Substitutions in a minibinder against photoactive yellow protein

The target is photoactive yellow protein from Bacteroidota: MAKTLNFSEQDAFRVLDDAPEVVLDQADFGIIKMTRKGEVMHYNPYESALAGIAPQDALGKNFFTQIAPCTNNFMVAARFMQEEEPVDETIPYVFTYKMTPTKVTLRLLAPRGEDHVYLLVKKE

The starting design is a 67-residue minibinder: SPIVEEAIEVAEELIEDIKELLEEVEKHGVGKLTPKQAKKIESIKFKGEQLLGDVELLKMQREAAQQ

The predicted pose of the binder on its target:
Amino acid sequence: MAKTLNFSEQDAFRVLDDAPEVVLDQADFGIIKMTRKGEVMHYNPYESALAGIAPQDALGKNFFTQIAPCTNNFMVAARFMQEEEPVDETIPYVFTYKMTPTKVTLRLLAPRGEDHVYLLVKKE
Amino acid sequence: SPIVEEAIEVAEELIEDIKELLEEVEKHGVGKLTPKQAKKIESIKFKGEQLLGDVELLKMQREAAQQ
């Protein structure tokens, strides 16, 4: 039975980590799994459609410097790269794929001691 | 703040210049570019997307400050 993922899930990091990739791929919001430095490990179809980048073409690329340069800053990239504090933050944001502003809600998930992080993207 | 408003205006002018440049490059064909020129155009595209993002975030912060 396919589970429906919730953008606002209370225990989101563990739920995402436990979910099969097919469940991540059925989400109605963007899911990017990556290293703290931005190397993409998983990139679901929702985000693929938003960016116009096939999921297999995103794998291994750096999200901040090769996919979404509007996130290469202190508000997003730096939040993931620091390991001093756990991060579970939901913020309004604007993605600028193809020079087209799109209002989104971001959720940044970077618990302490994990070797990967998630960025969740919900179109407004 | 007059300084923040001026910074936004200047950045918006730069964004428009970048869009016009990219449109001219597309009109004249990417295949006419050298590898060095193509690399520079890709860099400008990425910097343009970053600059546009920064401007949109500044606009959001400006709107919040006016509330």

The site on the target comprises helical residues Thr65, Gln66, Ile67, Pro69 and Cys70, strand residues Pro92, Tyr93 and Val94, and loop residues Asn72, Asn73, Met75 and Thr96 through Pro101. The binder meets it mainly through its second helix. Below, residues numbered 65 or higher are the target's, and the rest are the binder's.

All structures and binding outcomes here are computed predictions, not measurements. Each round alters the incumbent, the best design so far, and is compared with it.

1. What does G48L/E56S do in the second helix? Predicted binding is about unchanged, so the incumbent stays. Leu48 rests against the target's Met99, which glycine only grazed, while the short Ser56 keeps Val94 but loses Glu56's contact with Pro101. A gain may offset a loss, or both may matter little.

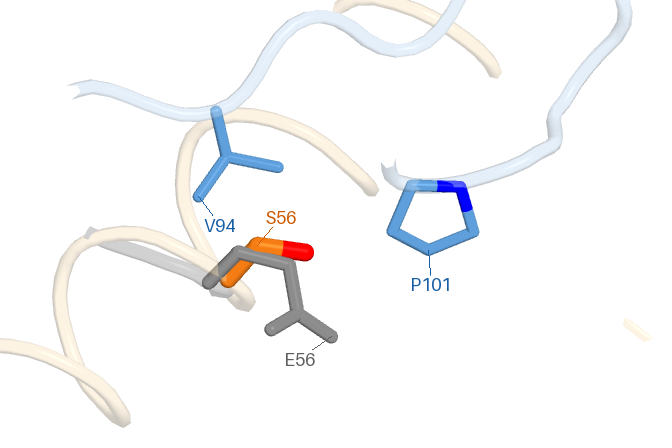
E56S beside target Val94 and Pro101, with the old side chain gray, the new one orange and target residues blue. Throughout, dashed lines are the polar contacts of just the one model drawn; the text follows the consensus of the predictions, so the two can differ.

2. How does M60L, late in the second helix, fare? The calculation has no real preference, and Met60 remains. Methionine lies against the target's Pro92, whereas leucine touches Tyr93 and Val94. Either hydrophobic side chain apparently finds a place along this strand.

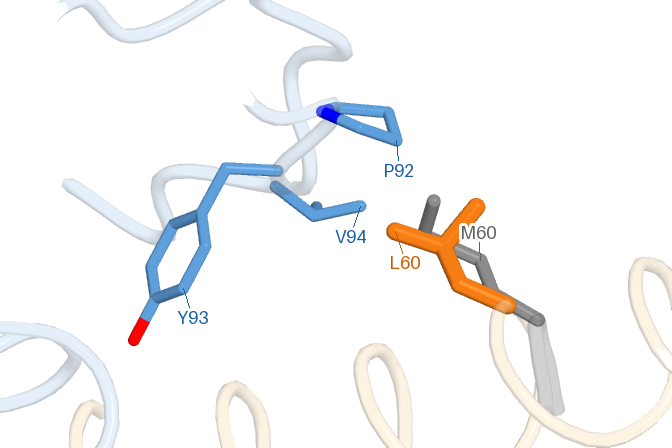
M60L with target Pro92, Tyr93 and Val94.

3. What follows from F46V/M60V, both in the second helix? The pair is predicted to bind about as well as the incumbent and is not kept. Phe46 spans the target's Thr65, Gln66 and Pro69, but valine reaches only Pro69. Val60 has no lasting contact, and the binder's Leu57 leaves Tyr93. The contacts do not explain why these losses cost so little.

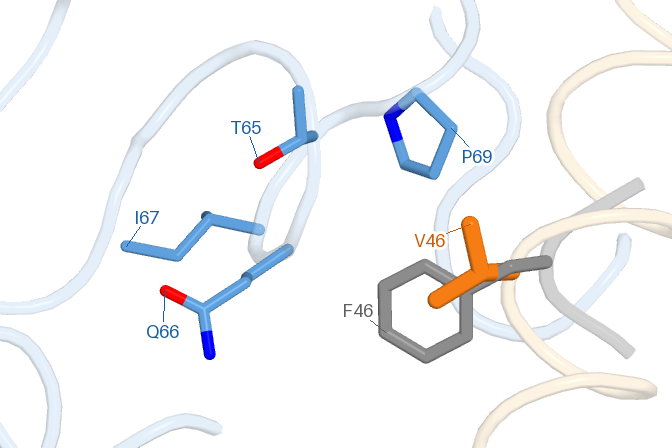
F46V with target Thr65, Gln66, Ile67 and Pro69.

4. How is L52R/E56D received on the same helix? It is strongly disfavored by the calculation and dropped. Leu52 had nestled among the target's Thr96, Met99 and Pro101, and Glu56 against Val94 and Pro101, but the variant cannot be placed reliably. A long, charged arginine may suit this largely nonpolar patch poorly, though the shorter aspartate could also be responsible.

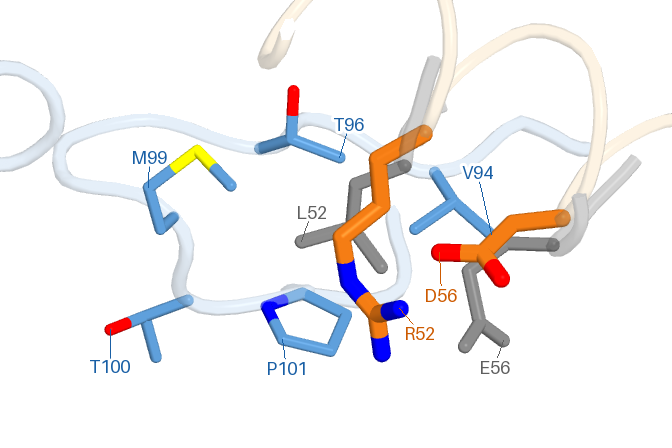
L52R/E56D with target Val94, Thr96, Met99 and Pro101.

5. What does M60V do alone? The variant is predicted to bind more weakly, so Met60 stays. The Pro92 contact disappears, as does that between Leu57 and Tyr93. Valine is probably too short to reach the strand as methionine and leucine do. By inference, F46V compensated for this in round 3.

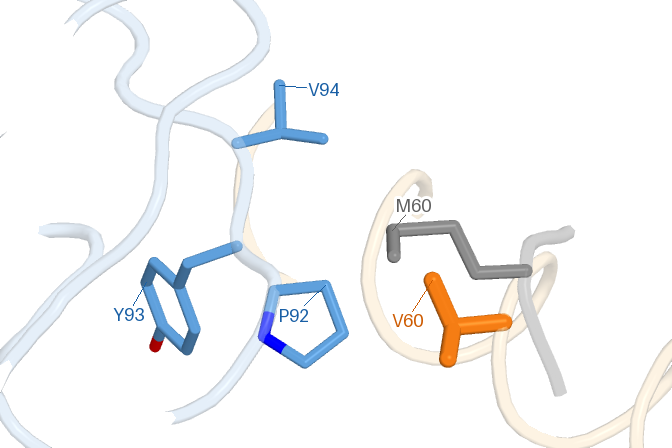
M60V with target Pro92, Tyr93 and Val94.

6. What is the effect of L57G in the second helix? The calculation disfavors it, and Leu57 is retained. Glycine gives up leucine's packing against the target's Tyr93 ring and may also loosen the helix. A new hydrogen bond from the binder's Lys19 to the Met99 backbone evidently does not make up the difference.

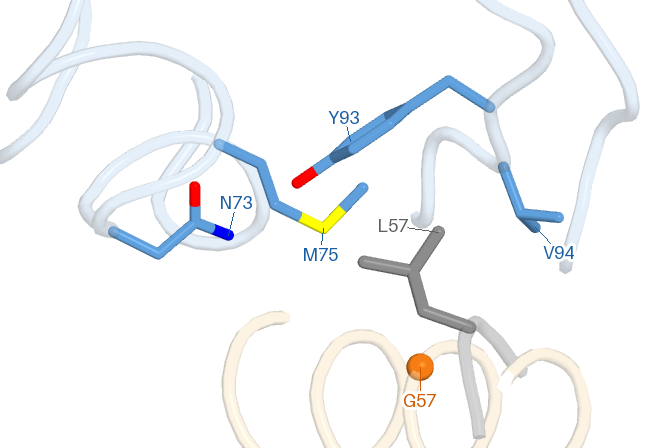
L57G with target Asn73, Met75, Tyr93 and Val94.

7. How does F46L compare? This design is predicted to bind more tightly and becomes the incumbent. Leucine keeps the target's Gln66 and Pro69 while releasing Thr65. Together with the hint from valine, this suggests that a smaller aliphatic group fits this helical surface better than an aromatic ring.

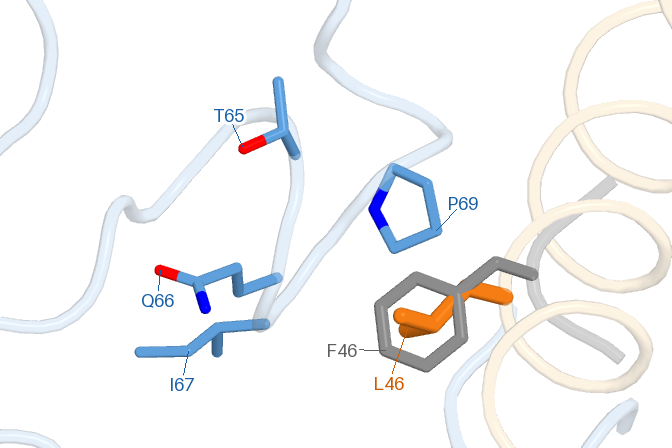
F46L with target Thr65, Gln66, Ile67 and Pro69.

8. What comes of K45L/E56D in the second helix? Much weaker binding is predicted, and neither substitution is kept. Lys45 only brushed the target's Met99, while Glu56 lay against Val94 and Pro101; the variant has no dependable placement. Sharing E56D with round 4 casts suspicion on aspartate without isolating it.

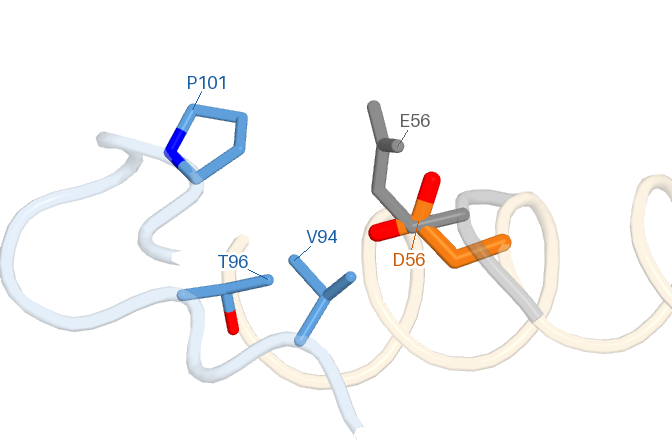
E56D with target Val94, Thr96 and Pro101.

9. What about K19T/K45R, one in each helix? The calculation favors the pair, and both carry forward. Lys19 has no persistent contact in the outgoing incumbent, whereas Thr19 skims the target's Met99. Arg45 keeps the positive charge but loses lysine's faint touch on Met99. These small shifts neither explain the gain nor assign it to either substitution.

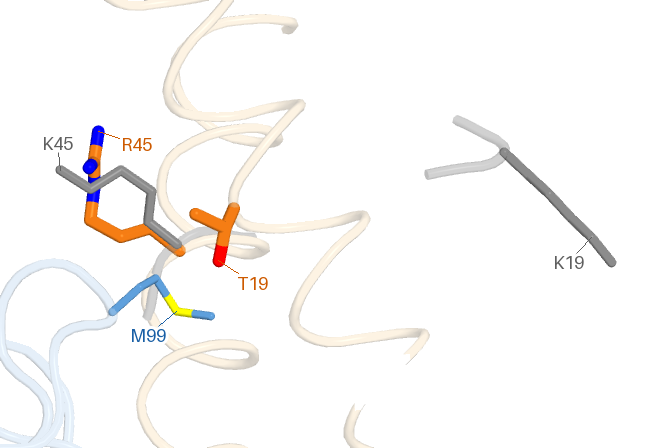
K19T/K45R with target Met99.

10. How does E56D fare by itself? It is predicted to bind more weakly, so Glu56 stays. Aspartate, one methylene shorter, holds the target's Val94 but misses Pro101. Serine also missed Pro101 without a net penalty, albeit alongside G48L, so reach may not be the whole reason. A charge held close to a nonpolar surface, or aspartate's poor helix propensity, could contribute.

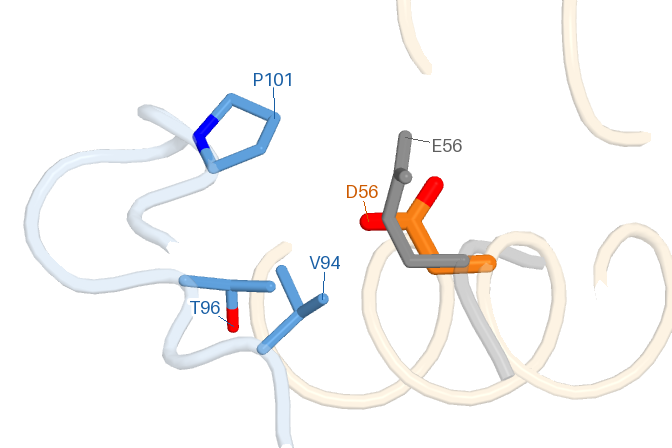
E56D with target Val94, Thr96 and Pro101.

11. What does L52T change? Predicted binding hardly moves, and Leu52 remains. Threonine retains the target's Thr96 and Met99 but loses Pro101, while the binder's Glu49 shifts its packing from Met99 to Lys98. The position seems to tolerate a smaller, uncharged side chain.

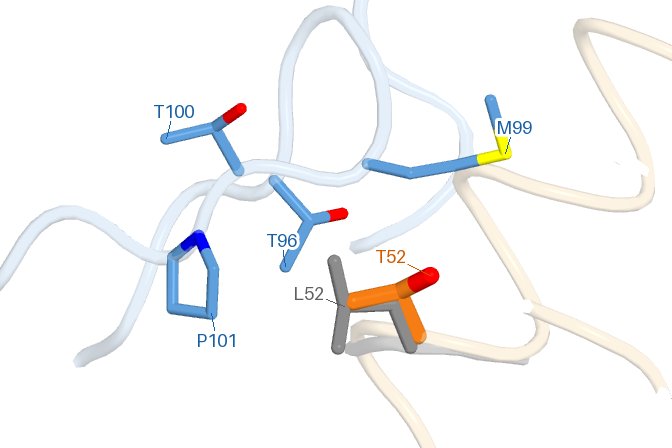
L52T with target Thr96, Met99, Thr100 and Pro101.

12. Where does G48K/L57A lead? The calculation heavily disfavors it, and the incumbent stands. Gly48 sat at the fringe of the target's Met99, and Leu57 by now lay against both Met75 and Tyr93; no trustworthy complex emerges for the variant. Trimming that leucine plausibly hurts, as in round 6, but the charge added at 48 may share the blame.

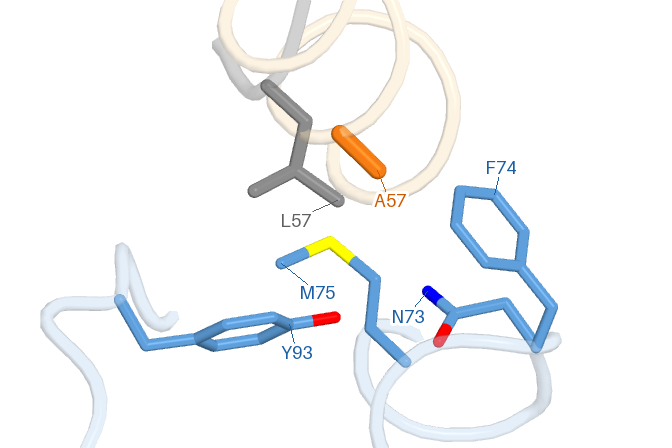
L57A with target Asn73, Phe74, Met75 and Tyr93.

13. What results from E23R/Q50R, in the first and second helices? Tighter binding is predicted, making this the incumbent. Here Gln50 touched only the target's Pro69, while the longer Arg50 also lies along Asn72 and hydrogen-bonds to its backbone. Position 23 makes no regular contact either way. Arg50 is the likelier contributor, although the charge reversal at 23 is not tested separately.

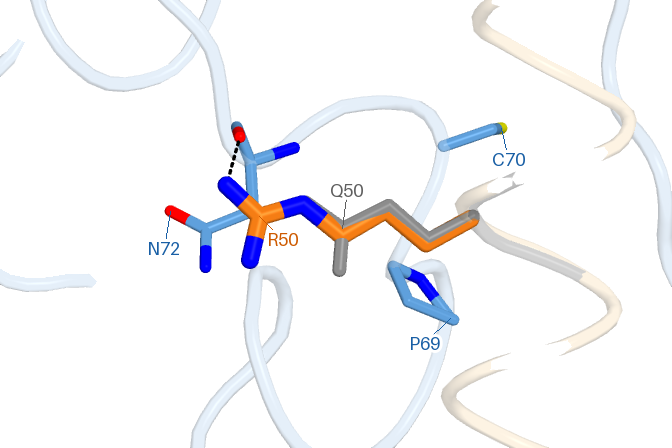
Q50R with target Pro69, Cys70 and Asn72.

14. How does R50K/L57E compare? It is predicted to bind far more weakly and is discarded. Arg50 had engaged the target's Pro69 and Asn72, and Leu57 its Met75 and Tyr93, but the variant's position is uncertain. Lysine lacks arginine's broad hydrogen-bonding head, and glutamate brings charge to a hydrophobic patch. Either could be costly.

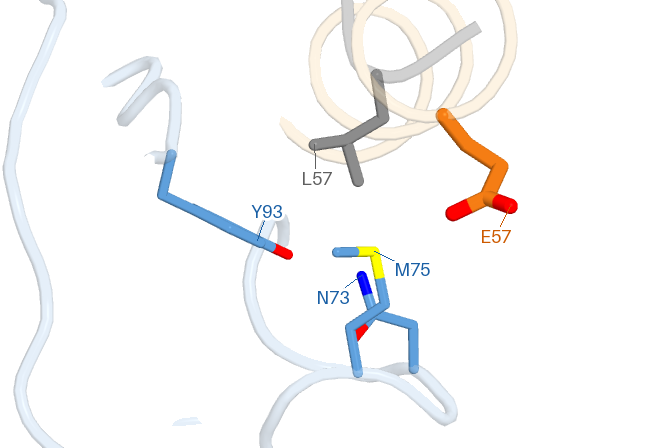
L57E, with the variant laid onto the earlier design's pose, beside target Asn73, Met75 and Tyr93.

15. What does P2R/G31S do, in the first helix and the connecting loop? The calculation is essentially indifferent, and neither is adopted. These positions make no sustained target contact before or after, which probably explains why the added charge and hydroxyl matter little.

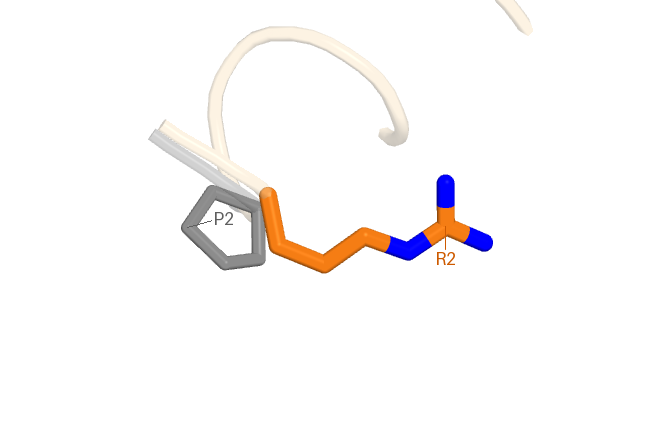
P2R, with no target residue close enough to be drawn.

16. And V30E/K40I, in the loop and second helix? Predicted binding stays about level, leaving the incumbent in place. One position gains a charge and the other becomes hydrophobic, but neither engages the target in either form.

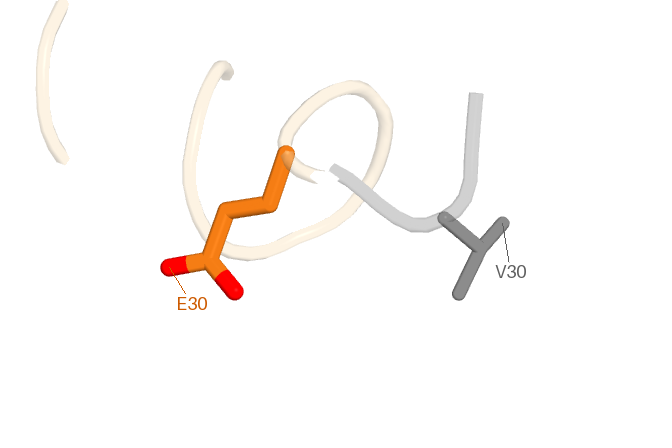
V30E, with the old binder laid onto the new pose and no target residue near enough to draw.

17. What happens with G53Y/M60L in the second helix? The pair is sharply disfavored by the calculation and set aside. Gly53 lightly touches the target's Cys70 and Thr96; tyrosine presses against Cys70, Met75, Tyr93 and Val94 and hydrogen-bonds to Tyr93. However, Arg50 loses its packing on Asn72, Glu56 loses Val94, Leu57 loses Met75, and Leu60 finds no stable partner. Since M60L was neutral earlier, the bulky ring probably wedges the helix away.

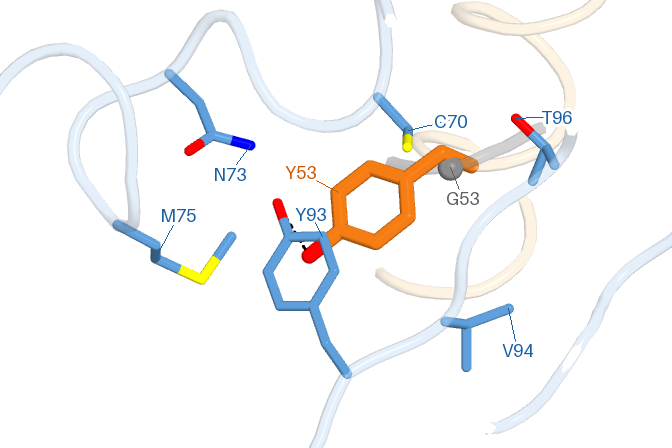
G53Y with target Cys70, Met75, Tyr93, Val94 and Thr96.

18. How does H28F fare in the first helix? The calculation rates it about equal, and His28 stays. Neither ring has a steady partner on the target, so the added hydrophobicity seems to have nothing to act on.

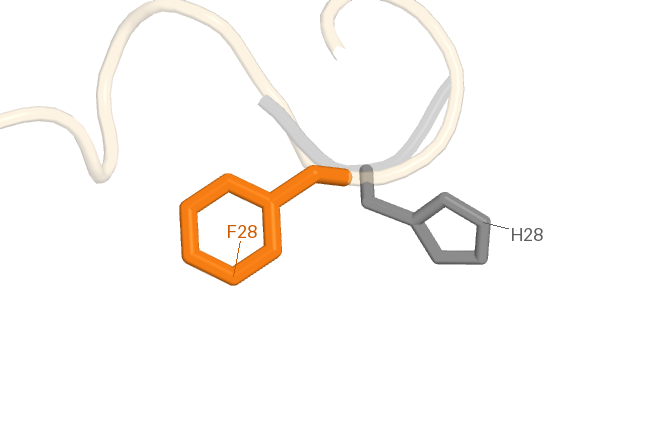
H28F, with no target residue close enough to be drawn.

19. What is the effect of H28N/G53A? Predicted binding is far weaker, and the incumbent holds. Asn28, like histidine, does not engage the target. Ala53 settles against Cys70, but the binder's Leu46 loses Gln66. Although both rounds that change Gly53 include another substitution, together they suggest that even a methyl group crowds this spot.

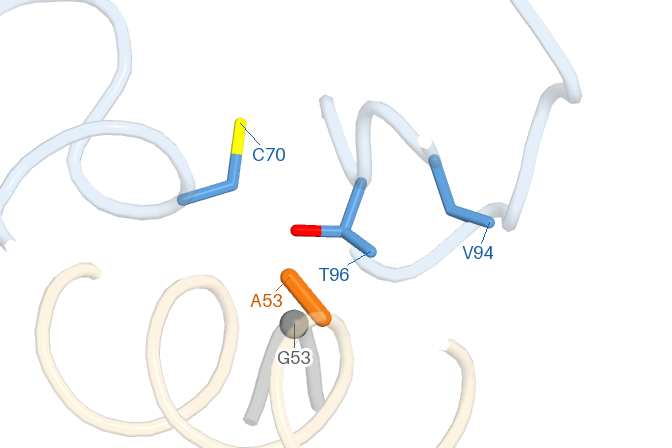
G53A with target Cys70, Val94 and Thr96.

The best design overall comes from round 13 and carries K19T/E23R/K45R/F46L/Q50R. It has a confidently modelled interface and is predicted to bind much more tightly than the start: SPIVEEAIEVAEELIEDITELLREVEKHGVGKLTPKQAKKIESIRLKGERLLGDVELLKMQREAAQQ

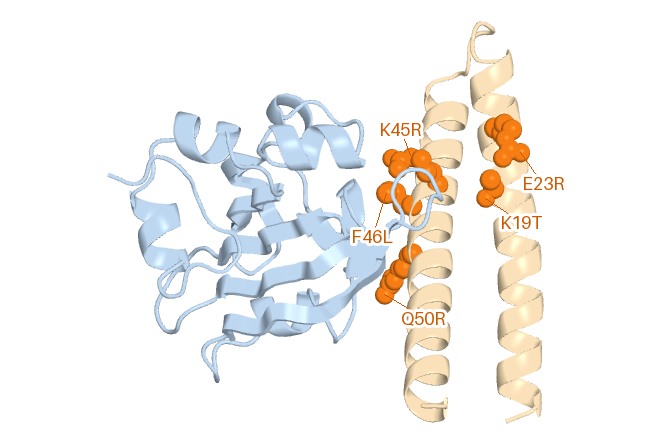
The final complex, with the target pale blue, the binder pale orange and side chains that differ from the start as orange spheres.

For this target, the predictions favor a helix that lies close to the surface, with moderately sized hydrophobic side chains. Binder Leu46 covers the target's Gln66 and Pro69, Leu57 covers Met75 and Tyr93, and methionine or leucine at 60 reaches the strand. Leu52 meets Thr96, Met99 and Pro101, though threonine is tolerated. From the first helix, Ile15 and Ile18 also rest on Met99.

The favored design has long polar side chains between these. Binder Arg50 hydrogen-bonds to the Asn72 backbone, and Glu56 lies across Val94 and Pro101. Glu49, never varied, packs against Pro69, Thr96 and Tyr97 and forms hydrogen bonds with Thr96 and the Lys98 backbone. Position 53 appears best left as glycine.

The calculations argue against aspartate at 56, glycine at 57 and valine at 60. On the less certain evidence of paired substitutions, they also discourage arginine at 52, alanine or glutamate at 57, and added bulk at 53. Extra contacts seem to offer little when they displace those around them.